The starting design is a 70-residue minibinder modelled against single-stranded DNA-binding protein 1 from Clostridium acetobutylicum. Its first strand pairs with the target's first strand, and its second helix lies across the adjoining sheet.

Target sequence: MNKILLIGRMTKNPSIKQIETTGNNRCNFTIAVNRRVRNTNGENEADFIPVTVWGKTAENVARYMKKGYLVGVSGRLQVRTYQDVDGNRKYITEVVGEEVQFLETKKEAV

Starting binder: ENVVIIKIDVGSKKARREVYRLVRELRRKLPPKPKVYAEINVGKSAIKGSNGKIIRFVRRVLRKIVKEAQ

Predicted structure:
Amino acid sequence: MNKILLIGRMTKNPSIKQIETTGNNRCNFTIAVNRRVRNTNGENEADFIPVTVWGKTAENVARYMKKGYLVGVSGRLQVRTYQDVDGNRKYITEVVGEEVQFLETKKEAV
Amino acid sequence: ENVVIIKIDVGSKKARREVYRLVRELRRKLPPKPKVYAEINVGKSAIKGSNGKIIRFVRRVLRKIVKEAQ
């Protein structure tokens, strides 16, 4: 079982592309999730986690979600491979979202 | 090896306690594997109004994980 659950803020508008060979939609976005540890300046650091979603989920994310939204992502870690310009095999670990839930915009003040 | 990774921001310390309570229940209901890693932070941004939605989403996802493990 390989499961990941993330909640954080979308850092920019999602990017969607339709894959011509299959007709499937792929949407990419990044969420910022705070770390427990502050940096030397006393500020919270964030992890910026790239997420890929497919199909209907990709369409919904691209259509309804944008920069600054608080979103929940449930999915899994996936490793894919590619060859670099020198022909070396490289590995990319990515989050593939199975569900993305809109939770809130940045509207509540103290 | 089976792994569950939970890394989320919440809007209050009370919400963090509730999420950790849900994680303890998850660990109790899962077999000895998968390992569960959880980091729940109170966000610097004001997401206090989202805590109810956050907790509901977390509970729903964790229930699905338990079902898949059975």

Binder residues Val3, Ile5, Lys7 and Asp9 make the backbone hydrogen bonds of that pairing, while Ile6, Ile8, Phe57, Val58 and Val61 gather around target Leu5. All structures and binding effects described here are computed predictions, with no laboratory measurement behind them. Each round mutates the parent sequence, meaning the best design so far, and is compared with it.

## Round 1: V58W

Q: Binder Val58, in the second helix, rests on target Leu5. Is V58W predicted to bind better or worse than the parent sequence?

A: Far worse. The model cannot place this binder with confidence. Tryptophan is probably too large for the space valine fills.

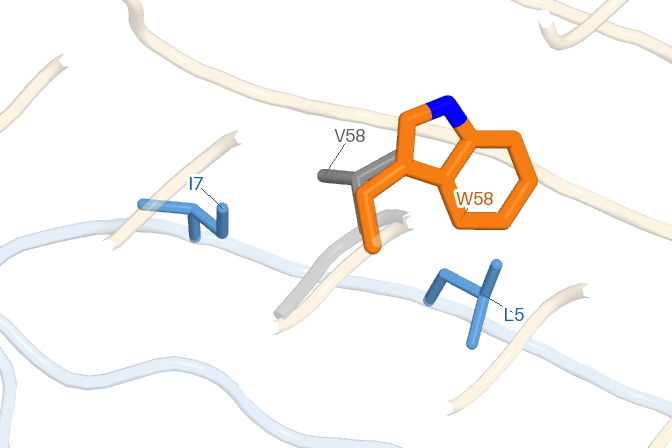
V58W beside target Leu5 and Ile7, with the old side chain gray, the new one orange and target residues blue. Only one of the repeated predictions is pictured each time, with dashes for its possible hydrogen bonds; the text goes by what most predictions agree on, which may be fewer bonds.

## Round 2: G43D

Q: Binder Gly43, in the second strand, only grazes target Asn34. Does G43D disrupt the modelled association?

A: No, it promotes it. Asp43 hydrogen-bonds to target Asn34, and binder Lys7 gains a bond to that residue's backbone. A polar side chain plausibly secures an edge that glycine leaves loose. G43D joins the parent sequence.

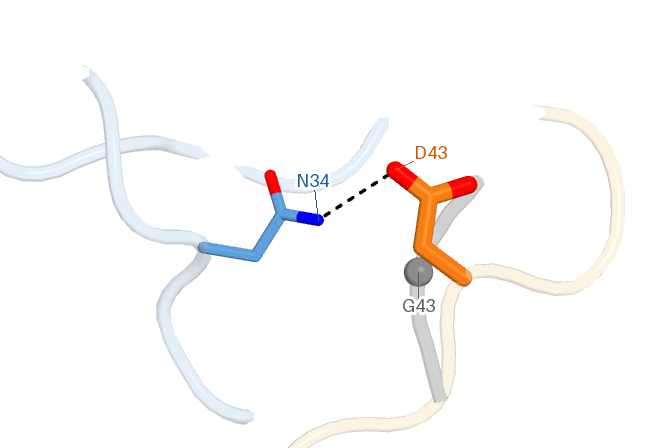
G43D next to target Asn34.

## Round 3: I5E

Q: Binder Ile5 pairs with the backbone of target Lys3 and Leu5 and leans against target Ile4. Should we expect I5E to leave binding intact?

A: Yes, predicted binding is about the same. Glu5 loses the side-chain packing but keeps the backbone bonds, which seem to matter more. The parent keeps Ile5.

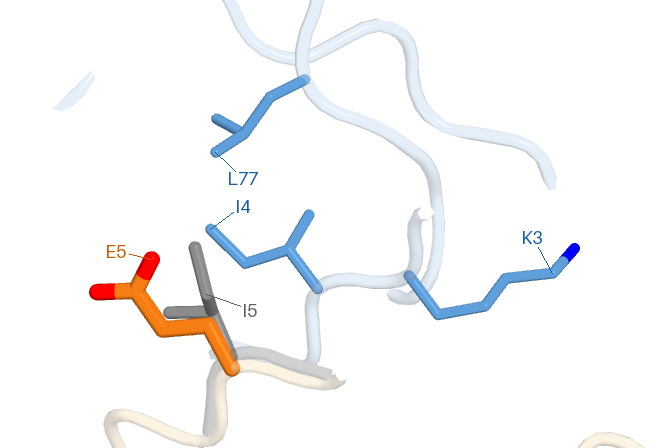
I5E among target Lys3, Ile4 and Leu77.

## Round 4: I47V

Q: Binder Ile47 reaches from a loop to target Leu70. Which word fits the predicted binding of I47V, stronger or weaker?

A: Neither; it is about equal. Valine still meets the same leucine, so isoleucine's extra carbon appears dispensable. The mutation is not kept.

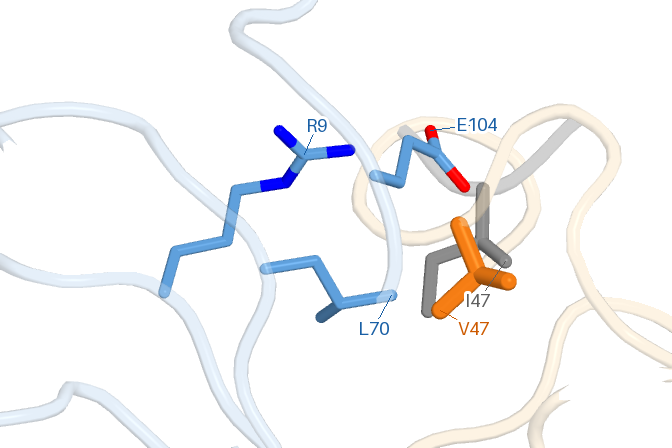
I47V near target Arg9, Leu70 and Glu104.

## Round 5: A69F

Q: Binder Ala69, at the end of the second helix, touches target Met1. With A69F, would predicted binding suffer?

A: Yes, it would. Phe69 still touches target Met1, but binder Glu1 loses its backbone bond to that residue. The ring may crowd the meeting point of the chain ends.

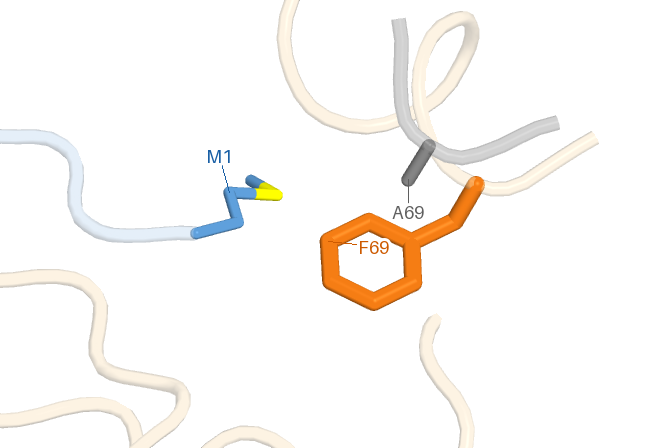
A69F beside target Met1.

## Round 6: I6M

Q: Binder Ile6, in the first strand, sits against target Leu5. Does I6M bind better or worse in the model?

A: Worse; predicted binding drops. Met6 keeps the contact, but binder Ile8 loses target Leu6. Flexible methionine may brace the strand less well than isoleucine, whose branch at the beta carbon favors an extended backbone.

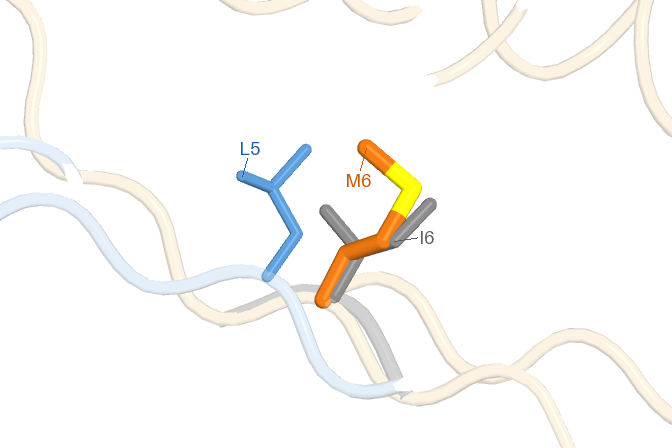
I6M beside target Leu5.

## Round 7: I5D

Q: Binder Ile5 offers both backbone pairing and contact with target Ile4. Does I5D disrupt the predicted association?

A: Yes, it weakens it. Like glutamate, aspartate keeps the pairing and loses the packing, so neither that loss nor the charge explains the difference. Aspartate's poor fit to beta strands is a likelier cause.

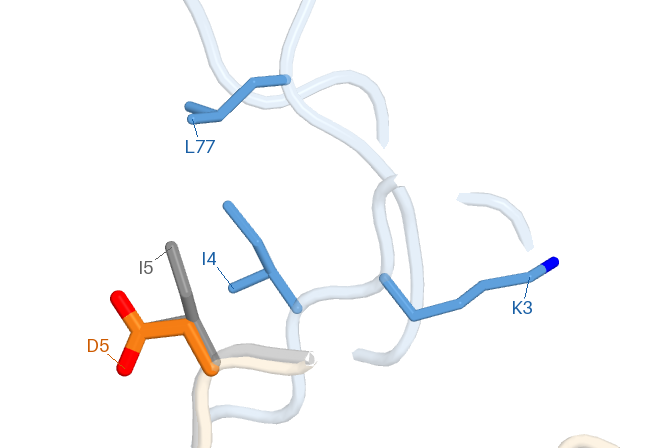
I5D among target Lys3, Ile4 and Leu77.

## Round 8: I47L

Q: Binder Ile47 lies against target Leu70. Should we expect I47L to leave binding intact or change it?

A: Change it for the worse, the model says. Leu47 retains that partner, so the contact does not explain the drop. Since valine is tolerated, beta branching may help when this position packs there.

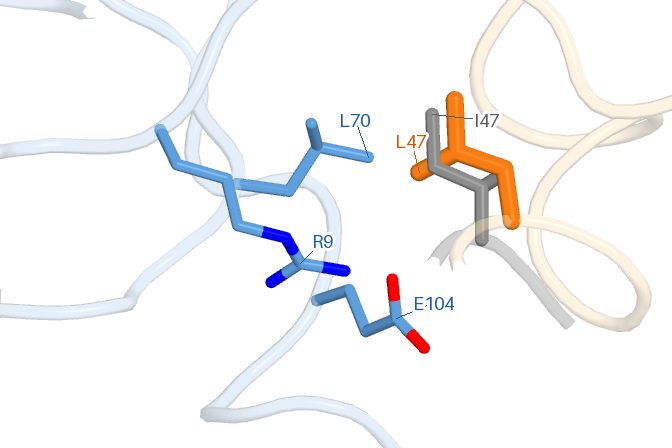
I47L near target Arg9, Leu70 and Glu104.

## Round 9: V4Y

Q: Binder Val4, in the first strand, hardly reaches target Met1 and Lys3. Is predicted binding stronger or weaker with V4Y?

A: About equal. Tyr4 lies against both, but other contacts fade, including the salt bridge from binder Lys64 to target Glu99. Gains and losses may cancel, and Val4 stays.

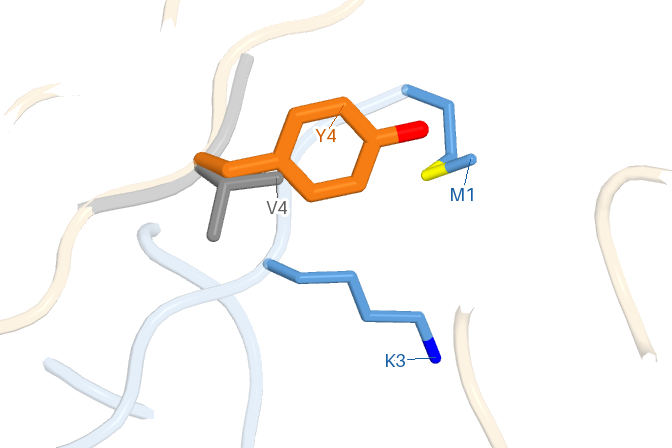
V4Y beside target Met1 and Lys3.

## Round 10: V4W

Q: V4W puts a larger ring at that same lightly engaged binder position. Would modelled binding suffer?

A: No, it would hold steady. Trp4 contacts target Lys3, yet neither aromatic residue improves on valine, suggesting that extra surface here is worth little. The parent is unchanged.

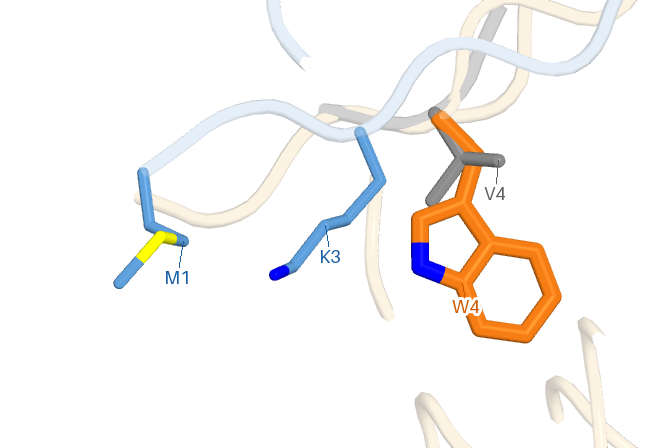
V4W beside target Met1 and Lys3.

## Round 11: S50E

Q: Binder Ser50, early in the second helix, hydrogen-bonds to target Glu104. Is S50E expected to bind better or worse?

A: Neither. Glu50 gains contact with target Leu70, but gives up the hydrogen bond and brings a like charge near target Glu104. These effects plausibly offset each other, and Ser50 remains.

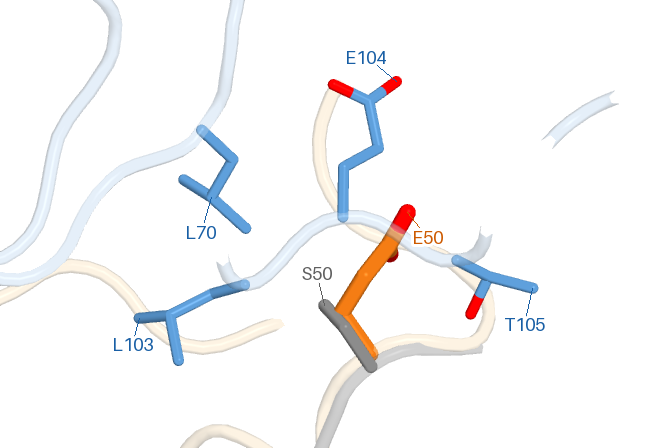
S50E among target Leu70, Leu103, Glu104 and Thr105.

## Round 12: V3Y, I8Y and A46E

Q: Binder Val3 pairs with target Met1 and Lys3, binder Ile8 nestles against target Leu5, Leu6 and Ile7, and the backbone of binder Ala46 bonds to target Arg9. Do V3Y, I8Y and A46E together disrupt the predicted association?

A: Yes, severely, and no reliable arrangement emerges. Tyrosine at the enclosed position 8 is a reasonable suspect, but the effects cannot be separated.

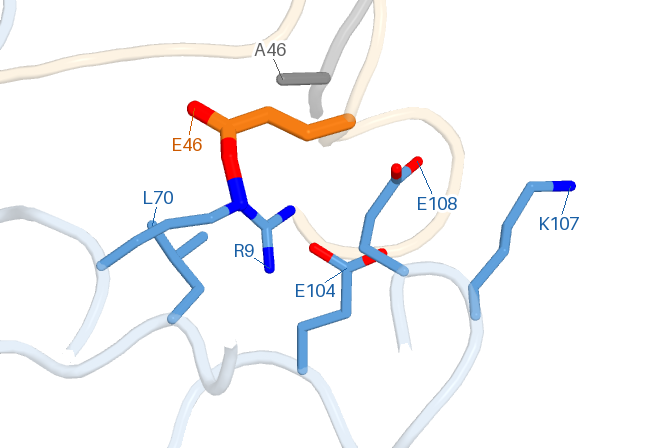
A46E near target Arg9, Leu70, Glu104, Lys107 and Glu108.

## Round 13: A46I, I47R and V61I

Q: In the binder's loop, Ala46 bonds to target Arg9 and Ile47 touches target Leu70, while binder Val61 meets target Leu5 and Ser74. Should we expect A46I, I47R and V61I to change binding?

A: Yes, the prediction is slightly better. Ile46 takes over target Leu70, and Ile61 keeps valine's partners. Arg47 hydrogen-bonds along target Glu104, Thr105 and Lys106 and forms a salt bridge with target Glu108. The loop may gain by serving both hydrophobic and polar partners, though no single mutation can be credited. All three enter the parent sequence.

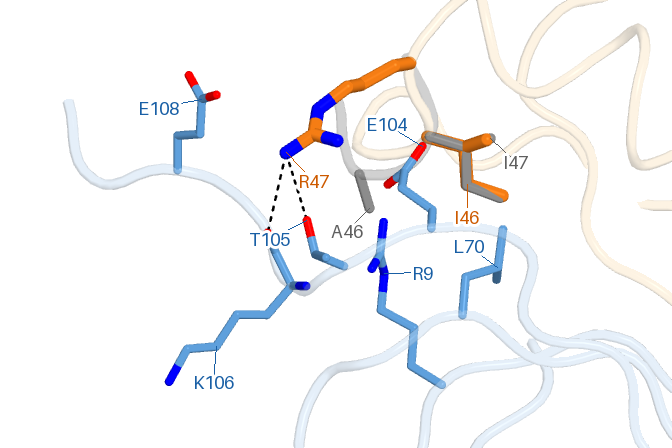
I47R and A46I, with the old binder laid onto the new pose, near target Arg9, Leu70, Glu104 and Glu108.

## Round 14: I8V

Q: Binder Ile8 contacts target Leu5, Leu6 and Ile7. Does I8V make predicted binding stronger or weaker?

A: Neither. Val8 reaches the same residues, probably because it is also compact, hydrophobic and beta-branched. The parent retains isoleucine.

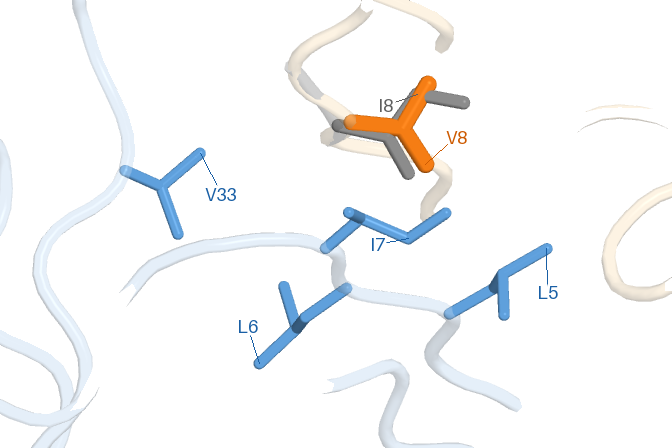
I8V among target Leu5, Leu6, Ile7 and Val33.

## Round 15: I61Q

Q: Binder Ile61 covers target Leu5 and Ser74. Would predicted binding suffer with I61Q?

A: No, it would stay level. Gln61 keeps both contacts and hydrogen-bonds to target Ser74 and Glu99. Those bonds may only repay the cost of taking an amide out of water. Ile61 stays.

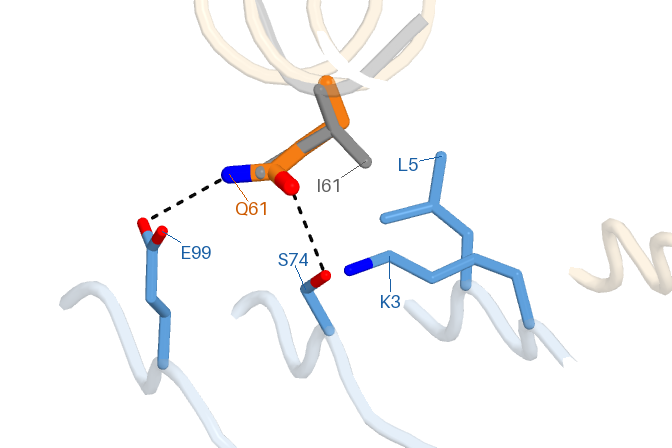
I61Q among target Lys3, Leu5, Ser74 and Glu99.

## Round 16: E1S

Q: Glu1, the binder's first residue, just brushes target Met1. Is E1S predicted to bind better or worse?

A: Slightly better. Ser1 only skims target Met1 and Asn2, and nothing changes elsewhere, so the contacts do not explain the gain. E1S is carried forward.

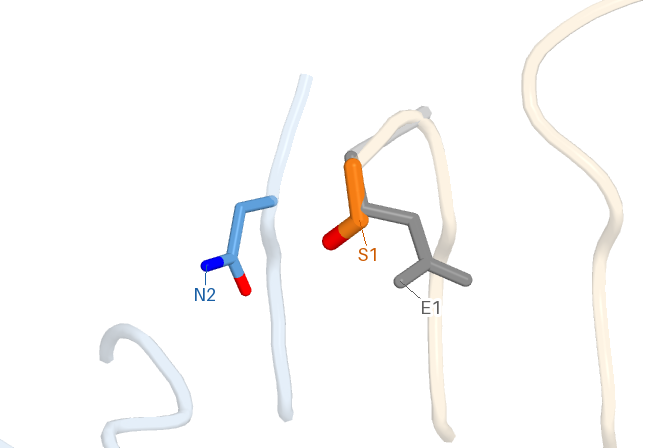
E1S beside target Asn2.

## Round 17: V3E

Q: Binder Val3 makes backbone bonds with target Met1 and Lys3. Does V3E disrupt the modelled association?

A: No, it is essentially unaffected. Glu3 makes the same bonds, suggesting that this position works mainly through its backbone. The parent keeps valine.

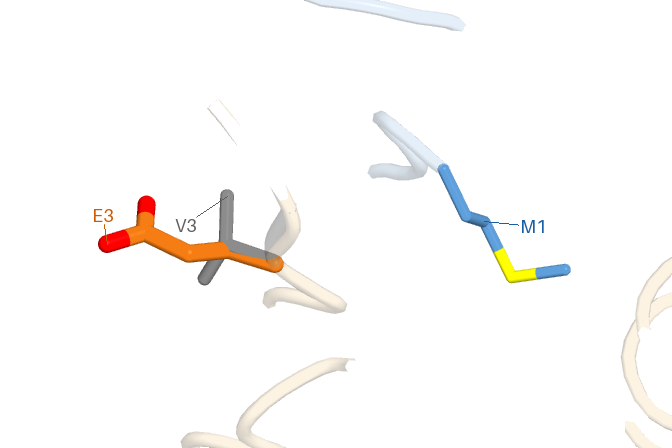
V3E beside target Met1.

## Round 18: I8F, S50F and R60L

Q: Binder Ile8 sits against target Leu5, Leu6 and Ile7, binder Ser50 bonds to target Glu104, and binder Arg60 forms a salt bridge with target Glu99. Should we expect I8F, S50F and R60L to leave binding intact?

A: No, predicted binding is far worse. Phe8 loses target Leu6, Phe50 trades its hydrogen bond for wider packing, and Leu60 finds no steady partner. Binder Lys7 also loses its backbone bond to target Ile7. A ring at position 8 may pry the strands apart, but the lost polar contacts could matter too.

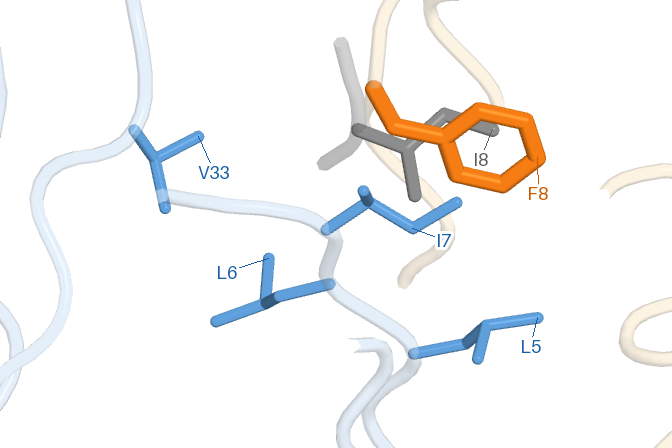
I8F among target Leu5, Leu6, Ile7 and Val33.

## Round 19: Y20R

Q: Binder Tyr20, in the first helix, hydrogen-bonds to target Arg36. Is modelled binding stronger or weaker with Y20R?

A: About equal. Arg20 loses the bond and sits near a like charge, perhaps tolerated because water screens the repulsion. Tyr20 is retained.

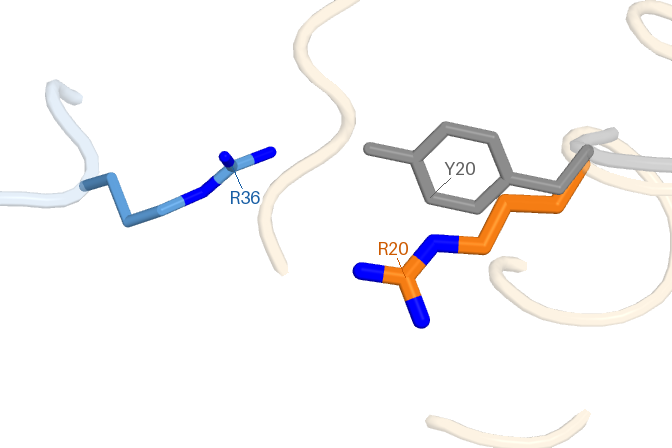
Y20R beside target Arg36.

## What this target wants

The best design of the series carries E1S, G43D, A46I, I47R and V61I. It is predicted to bind far better than the start, with a confidently modelled interface.

Final binder: SNVVIIKIDVGSKKARREVYRLVRELRRKLPPKPKVYAEINVDKSIRKGSNGKIIRFVRRILRKIVKEAQ

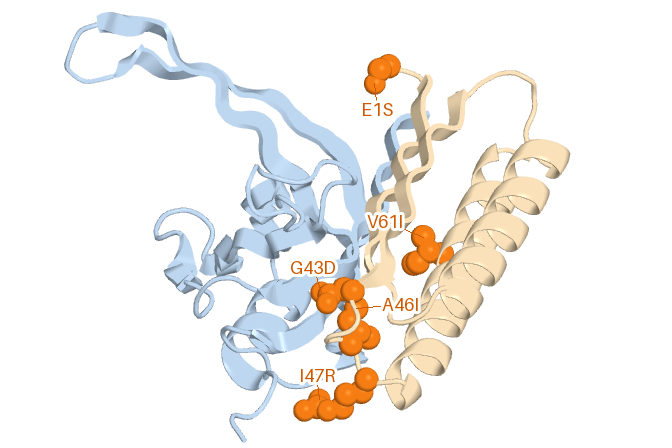
The final complex, with the target pale blue, the binder pale orange and side chains that differ from the start as orange spheres.

The predictions favor a binder strand that pairs with the target through positions 3, 5, 7 and 9. Glutamate is tolerated at 3 or 5, but aspartate at 5 is best avoided. Binder Lys7 also supplies a positive partner for target Asp47.

Around target Leu5 and Ile7, they favor compact, branched hydrophobic residues: isoleucine at binder position 6, isoleucine or valine at 8, and valine at 58, alongside the unvaried Ile54 and Phe57. Position 61 accepts isoleucine or glutamine. Methionine at 6, tryptophan at 58 and phenylalanine at 69 all lower predicted binding, as do both combinations with a ring at 8.

At the rim, the models favor polar partners, such as binder Arg60 and Lys64 for target Glu99 and binder Glu68 for target Lys3. Binder Asp43 helps on its own, although its bond to target Asn34 does not persist in the final model. Binder Ile46 and Arg47, supported only in combination with Ile61, end up against target Leu70 and Glu104 respectively. Extra contact alone is a poor guide: the predictions favor preserving the paired strand and its snug hydrophobic patch while tuning the edges.